# Antibody variants against a head-tail adaptor protein

An arginine on one of the target's strands, met by both a tyrosine and a glutamate of the antibody, is the landmark of this site. The target is a head-tail adaptor protein from Acidobacteriota, possibly a single domain of it, and the binder is an antibody Fv. Every structure and binding outcome here is computed, not measured.

Target: MSEAKRKEREAEAEETRTIAGRRFRRQGGGAWVDTAYQPAQATVNVRRGSEQFRALVADTPELRSIANAFSGEVIVVWQGRAYRIR

Starting antibody: VH: QVQLQQSGAEVMKPGASVKISCKGTGYTFTDHYMEWVKQRPGHGLERIGEIDAEYGIINYNEKFRGKATFTADKSSKTAYMQLSSLTSEDSAVYYCARGDSDHWAMDYWGQGTSVTVSS VL: DVLMTQTPLSLPVSLGDQASISCRSSQSLLDDDGNSYLEWYLQKPGQSPKLLIYKVSNRASGVPDRFSGSGSGTDFTLKISRVEAEDLGVYYCFQDMHDPDTFGGGTKLEIK

The predicted pose of the binder on its target:
């Protein structure tokens, strides 16, 4: 593997943001994924503007901040649950 | 051009497990969720859940948690669903379907895989 | 779970007739931006389902303009202006607003 190719992979893996105490990594498809997310951990799917979304964020200002910080799909792990906010 | 090719029909005994494959071609496999849908005669359609092959992101309909298990292989562009502890209630046609990247509607469907659980 | 109720269960028609199929959801499918997440699928005899309509009224690629969808919130309608033989089969509505995503029970469009 060339030095240039290795550095490209490292840069892609290091595009990250921290919002409300959670660290997120941007993936090749444009989604932001909580670094605590474990592959194959099942998500609860929640659409922005839904009743389920409003209920979720009503008690959890951190999740509201996370959902507002990203315009697209975000996967967040919160209190042991994985949420796919879309 | 988009094609979803499923594995062939299965006849199984109660208590066994079965693994159904769905190979997606003609599009970037890792850019879309693969959806799984069950159809029993006379019972319409039920969404089982979905998997994203790039990151292993999975959603299950809670009704199927523990019954269905999803995996995917990026290199072969193939998604899999395993059904465990088969009963007669699992006799159905199972479809895979591609989730559209912009609207997440199921825009392309596989041909279906018939699973028959016989006593 | 959101219950999706379709009426009628069976809709006999003559070719060339207008057909109208209703779908009602037990919870609103409306988001804050005014979109409703309601889809329509057709399963022709012996075939896999095929996407017809997404977000209430948007026809999927290749779907003829004789198909139109309308509605908002909880009440939705699929109309076929002139039924052709290739339109026969079972129509399903589907909501993609609430987890779990759920199908309606289906409406069979068949020859009178």
């Amino acid at each position: 593997m060339s030095e240039a190719k290795r550095k490209e992979r490292e840069a892609e893996a290091e595009e990250t943001r921290t919002i409300a105490g959670r660290r997120f990594r941007r993936q090749g498809g444009g989604a932001w994924v909580d670094t605590a997310y474990q592959p194959a951990q099942a998500t609860v799917n929640v659409r922005r503007g839904s009743e389920q979304f409003r209920a979720l964020v009503a008690d959890t200002p951190e999740l509201r901040s996370i959902a507002n910080a990203f315009s697209g799909e975000v996967i967040v792990v919160w209190q042991g649950r994985a949420y796919r906010i879309r | 051009q988009v094609q979803l090719q499923q594995s062939g029909a299965e006849v199984m005994k109660p208590g066994a497990s079965v693994k159904i494959s769905c190979k997606g071609t003609g599009y970037t496999f890792t850019d879309h969720y693969m959806e799984w849908v069950k159809q029993r005669p006379g019972h319409g359609l039920e969404r089982i859940g979905e998997i994203d092959a790039e990151y292993g992101i999975i959603n299950y309909n809670e009704k199927f948690r523990g019954k269905a298990t999803f995996t995917a292989d990026k290199s072969s562009k193939t998604a899999y669903m395993q059904l465990s502890s088969l009963t007669s209630e699992d006799s159905a046609v199972y479809y895979c379907a591609r989730g559209d990247s912009d609207h997440w509607a199921m825009d392309y469907w596989g041909q279906g895989t018939s699973v028959t659980v016989s006593s | 779970d959101v219950l999706m109720t379709q009426t009628p269960l069976s809709l006999p028609v003559s070719l060339g007739d207008q057909a109208s199929i209703s779908c009602r959801s037990s919870q609103s499918l409306l988001d804050d931006d005014g979109n409703s997440y309601l889809e329509w699928y057709l399963q022709k005899p012996g075939q896999s389902p095929k996407l017809l309509i997404y977000k209430v009224s948007n026809r999927a690629s290749g779907v003829p303009d004789r198909f139109s969808g309308s509605g908002s919130g909880t009440d939705f309608t699929l109309k076929i202006s002139r039924v052709e033989a290739e339109d026969l089969g079972v129509y399903y509505c589907f909501q993609d607003m609430h987890d779990p995503d759920t199908f309606g029970g289906g409406t069979k469009l068949e020859i009178k």

Numbering runs sequentially along each chain. The landmark is target R84, held by heavy Y33 and E50. Heavy CDR-H2 lies along the target's Y37 to N45 stretch, while the light chain faces target R47, R54 and R86. Each variant is compared with the parent, the best design so far.

## Variant 1

The light chain takes D to S at position 32 and M to T at position 97. D32 touches target G49 and forms a salt bridge with R54, while M97 rests against target R47 and S50.

The variant ranks far lower and has no reliable pose. Losing the charge, shortening the methionine, or both could be responsible.

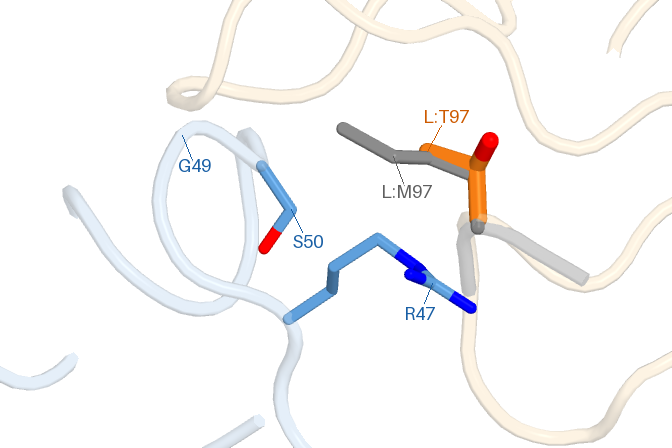
Light M97T overlaid on the parent's pose near target R47, G49 and S50, with the old side chain gray, the new one orange and target residues blue. Here and below, any dashes link polar atoms that lie close in one sampled model; the text goes by what most predictions agree on, which may be fewer bonds.

## Variant 2

Y to S at heavy position 55 accompanies Y to L at light position 37. The heavy tyrosine lies against target Q27 and hydrogen-bonds to it; the light one leans on target R47.

The pair is predicted to diminish binding sharply, leaving the placement uncertain. Aromatic rings offer broad surfaces to long polar side chains, and either ring may be missed.

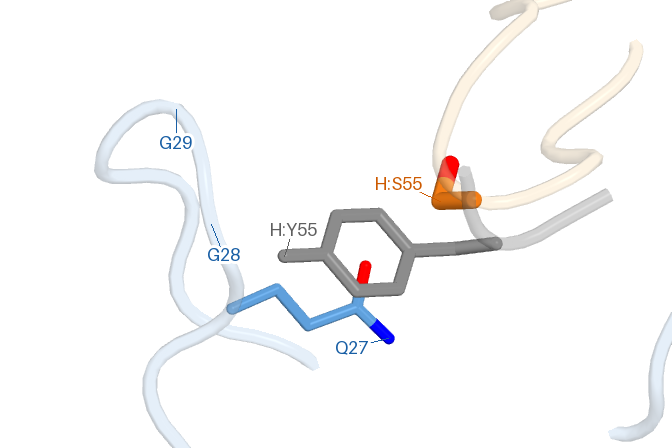
Heavy Y55S beside target Q27, G28 and G29.

## Variant 3

The substitution is N to D at heavy position 59. N59 hydrogen-bonds to the backbone of target T43 and contacts N45.

The modelled interaction gets much weaker, and no dependable pose emerges. Aspartate keeps the shape but cannot donate a hydrogen bond, so the neutral amide probably matters.

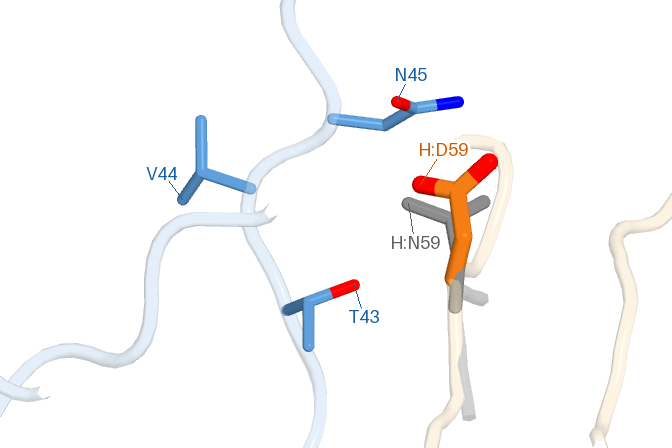
Heavy N59D with target T43, V44 and N45.

## Variant 4

Heavy position 57 goes from I to M. The isoleucine nestles against target Y37 and I75.

This is predicted to destabilize the complex severely, and the pose is unresolved. Both residues are hydrophobic, which suggests that isoleucine's compact, branched shape counts too.

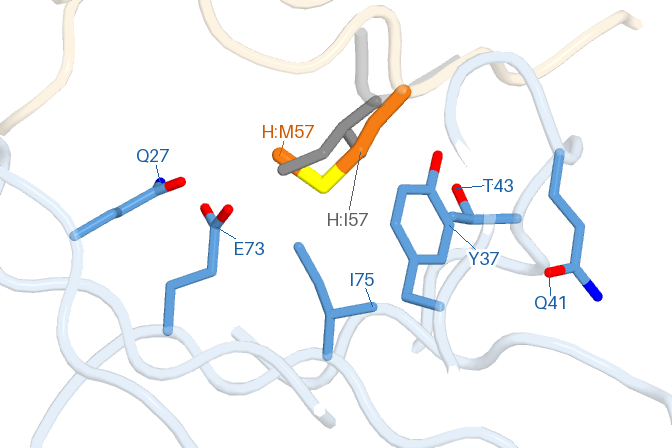
Heavy I57M among target Q27, Y37, Q41, T43, E73 and I75.

## Variant 5

N to Y at heavy position 59 is paired with D to G at light position 96. N59 meets target T43 and N45. D96 forms salt bridges with target R47 and R86, and a backbone hydrogen bond with R47.

The variant ranks lower, with no trustworthy pose. Either removing the amide or removing an acid between two arginines could account for it.

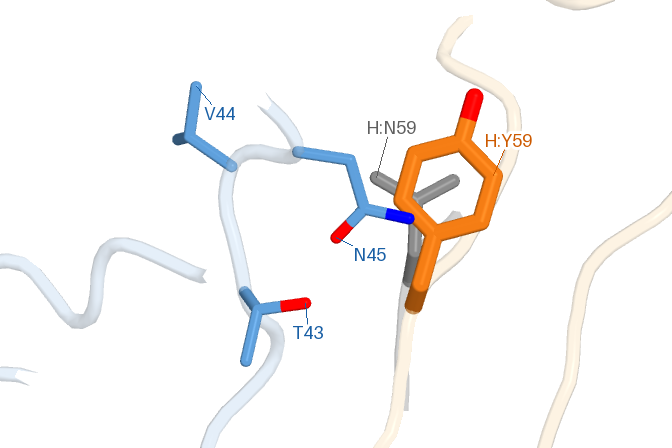
Heavy N59Y near target T43, V44 and N45.

## Variant 6

Light position 32 changes from D to T, replacing the residue that touches target G49 and pairs with R54.

Affinity is expected to fall steeply, and the antibody finds no convincing placement. Neutral threonine, like serine in variant 1, cannot form the salt bridge, a plausible cause in both cases.

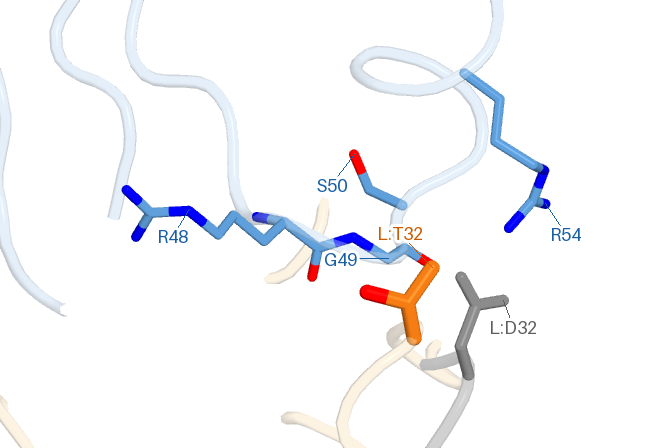
Light D32T overlaid on the parent's pose, with target R48, G49, S50 and R54.

## Variant 7

The heavy chain takes I to G at position 57 and I to K at position 58. I57 contacts target Y37 and I75; I58 touches target A40 and hydrogen-bonds to T43 through its backbone.

The modelled interaction becomes far weaker and its geometry uncertain. Removing two branched hydrophobic side chains may both cost packing and loosen the loop.

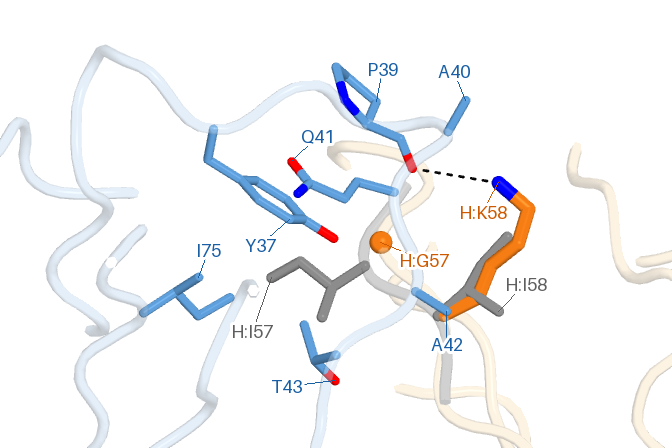
Heavy I57G and I58K along target Y37, P39 to T43, and I75.

## Variant 8

The substitution is H to E at light position 98, where histidine only grazes target Q52.

It is predicted to boost binding, and this variant becomes the parent. E98 lies against target E51 and Q52 and hydrogen-bonds to the backbone of both. Backbone NH groups at the start of a helix suit a carboxylate, which may explain the gain despite neighboring E51. Elsewhere, heavy W104 loses contact with target R86, and light D32 with G49.

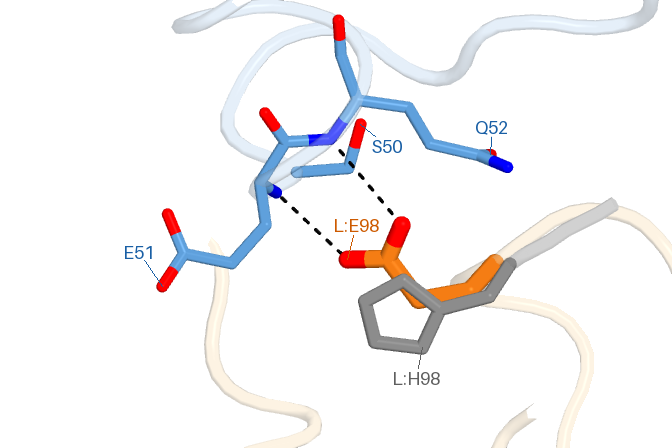
Light H98E beside target S50, E51 and Q52.

## Variant 9

Light position 99 goes from D to Y. D99 contacts target N45, hydrogen-bonds to its backbone, and makes a backbone hydrogen bond to target Q52.

The ranking is essentially unchanged, so the parent stays. Y99 keeps the N45 packing and Q52 bond but loses the N45 bond. Light M97 reaches target G49, while light D101 loses its salt bridge with R86. The retained contacts apparently need no particular side chain.

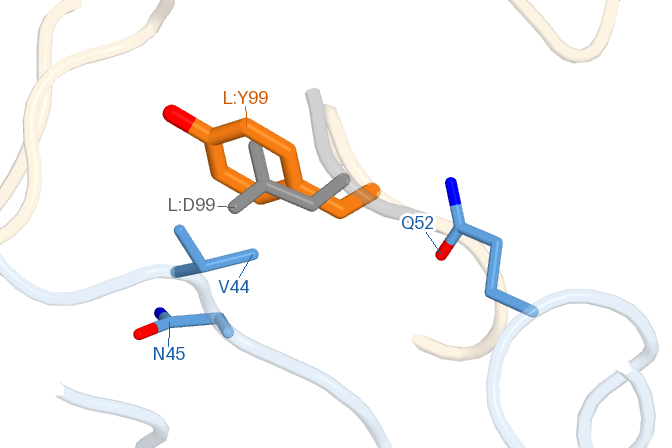
Light D99Y with target V44, N45 and Q52.

## Variant 10

N to R at heavy position 59 comes with D to Y at light position 96. N59 engages target T43 and N45, and D96 bridges target R47 and R86.

A large reduction in affinity is expected, with no well-defined pose. Adding a positive charge and removing a negative one probably suits this arginine-rich surface poorly, though the two effects cannot be separated.

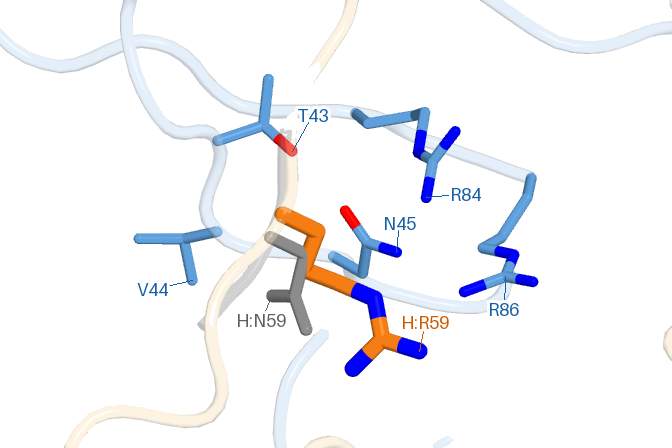
Heavy N59R near target T43, V44, N45, R84 and R86.

## Variant 11

Heavy position 57, which contacts target Y37 and I75, changes from I to D.

The variant ranks lower. D57 still touches target Y37 and gains a salt bridge with R84, but leaves I75. Heavy Y33 loses its hydrogen bond to target E73, while heavy W104 regains R86. The new charge pair seems a poor trade for fitted hydrophobic packing.

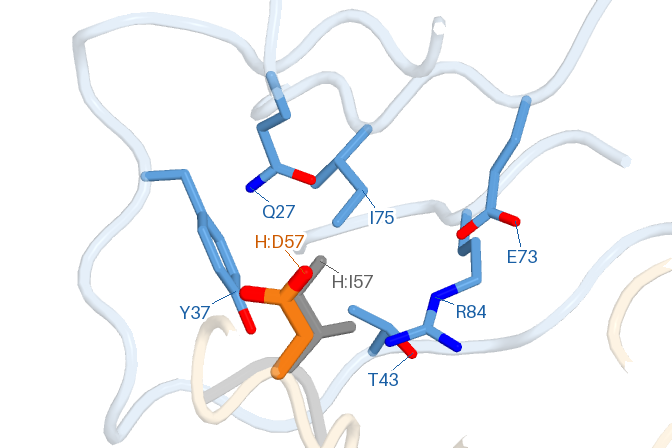
Heavy I57D among target Q27, Y37, T43, E73, I75 and R84.

## Variant 12

The light chain takes Y to R at position 37 and D to Q at position 99. Light Y37 leans on target R47, and D99 meets target N45 and Q52.

The modelled interaction holds about level, and the parent is kept. R37 lies against target R47 despite their like charges, and Q99 keeps the same contacts as tyrosine did. Target R86 loses light D96 and D101 but pairs with heavy E50, which may compensate. Light M97 also reaches target G49.

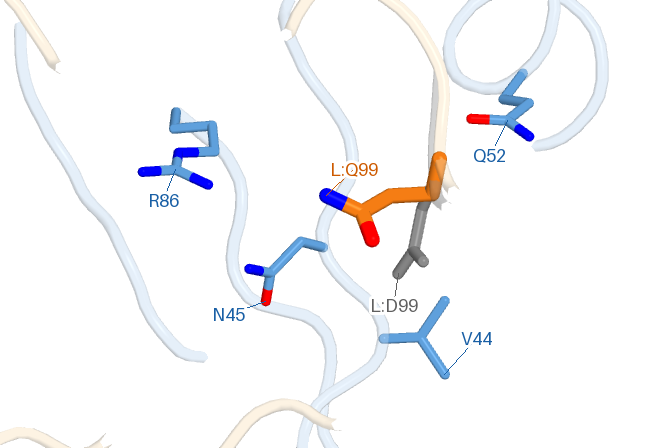
Light D99Q with target V44, N45, Q52 and R86.

## Variant 13

The substitution is I to S at heavy position 58. I58 touches target A40 and makes backbone hydrogen bonds with T43.

Serine is predicted to diminish binding. The T43 bonds survive and heavy W104 gains contact with target R84, but the A40 packing disappears. That small hydrophobic contact is the likely loss.

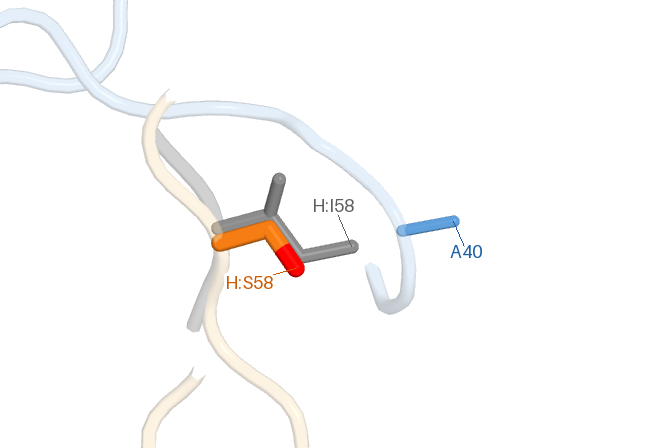
Heavy I58S next to target A40.

## Variant 14

The heavy chain takes D to Q at position 52 and G to E at position 56. D52 has no persistent target contact, and in this parent G56 only brushes target Y37, P39 and A40.

The pair is predicted to stabilize the complex greatly and is carried forward. E56 packs against target P39, and its backbone bonds to Y37 and A40, as glycine's does in the starting design. Q52 just grazes target Q27, and light D99 loses its bond to N45. Firmer seating at position 56 is a plausible reason, but neither substitution is tested alone.

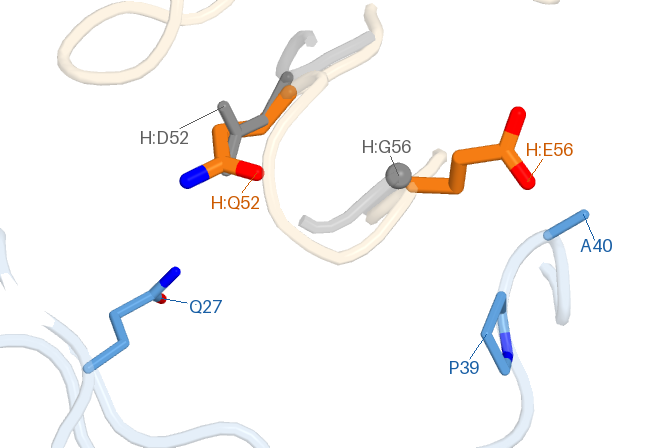
Heavy G56E and D52Q near target Q27, P39 and A40.

## Variant 15

I to V at heavy position 58 joins V to A at light position 56. I58 engages target A40 and T43; light V56 makes no lasting target contact.

Together they are expected to enhance affinity, giving a new parent. V58 keeps the A40 packing and T43 bonds, and light A56 stays off the interface. Heavy W104 regains target R86 and light D99 its N45 bond, while light E98 loses contact with S50. These shifts do not clearly explain the gain or assign it to either substitution.

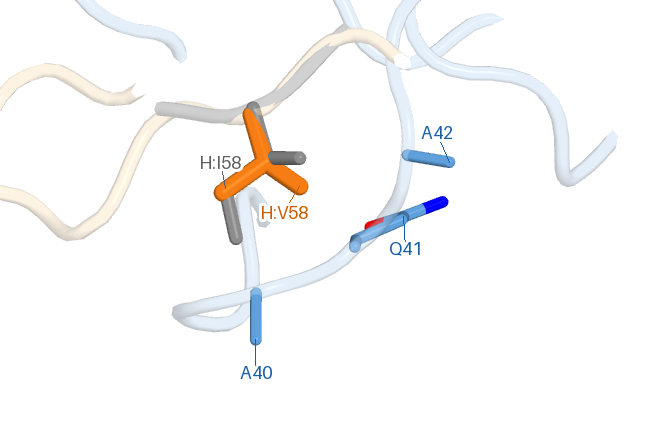
Heavy I58V beside target A40, Q41 and A42.

## Variant 16

The heavy chain takes E to H at position 54 and W to Q at position 104. E54 touches target Q27, and W104 lies against target R84 and R86.

The variant ranks about equal, so the parent remains. H54 keeps the Q27 contact, Q104 hydrogen-bonds to target R47 instead, and light M97 reaches G49. The new contacts may offset the lost ring.

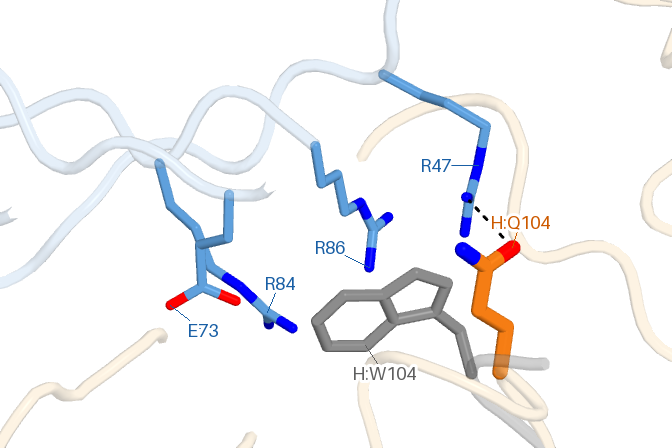
Heavy W104Q with target R47, E73, R84 and R86.

## The resulting design

Variant 15 is the best overall, ranking far above the start with a confidently modelled interface. It carries heavy D52Q, G56E and I58V, and light V56A and H98E.

Final antibody: VH: QVQLQQSGAEVMKPGASVKISCKGTGYTFTDHYMEWVKQRPGHGLERIGEIQAEYEIVNYNEKFRGKATFTADKSSKTAYMQLSSLTSEDSAVYYCARGDSDHWAMDYWGQGTSVTVSS VL: DVLMTQTPLSLPVSLGDQASISCRSSQSLLDDDGNSYLEWYLQKPGQSPKLLIYKASNRASGVPDRFSGSGSGTDFTLKISRVEAEDLGVYYCFQDMEDPDTFGGGTKLEIK

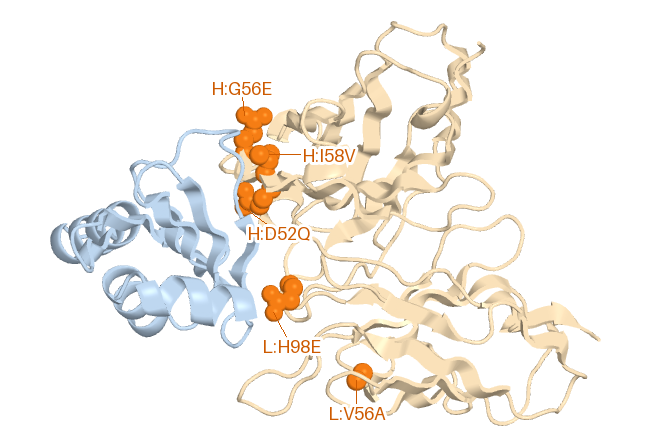
The final complex, with the target pale blue, the antibody pale orange and side chains that differ from the start as orange spheres.

## What this target wants

The predictions favor a CDR-H2 fitted closely to the target's Y37 to N45 stretch: isoleucine at heavy 57 against target Y37 and I75, a branched hydrophobic residue at heavy 58 against A40, and asparagine at heavy 59 for the T43 backbone. Glutamate at heavy 56, against target P39, is favored together with glutamine at heavy 52. Heavy Y33 and E50 hold target R84 in the final model, but are never varied.

On the light chain, the models favor acids: glutamate at 98 for the target's E51 and Q52 backbone, and probably aspartate at 96 for R47 and R86. Aspartate at light 32 also seems worth keeping, although it has no steady contact in the final model. Light 99 is tolerant, as are light 37 and heavy 54 and 104 in the pairs tried.

The predictions discourage methionine at heavy 57, aspartate at heavy 57 or 59, serine at heavy 58 and threonine at light 32. Even a new salt bridge to this arginine-rich target may not repay the packing it displaces.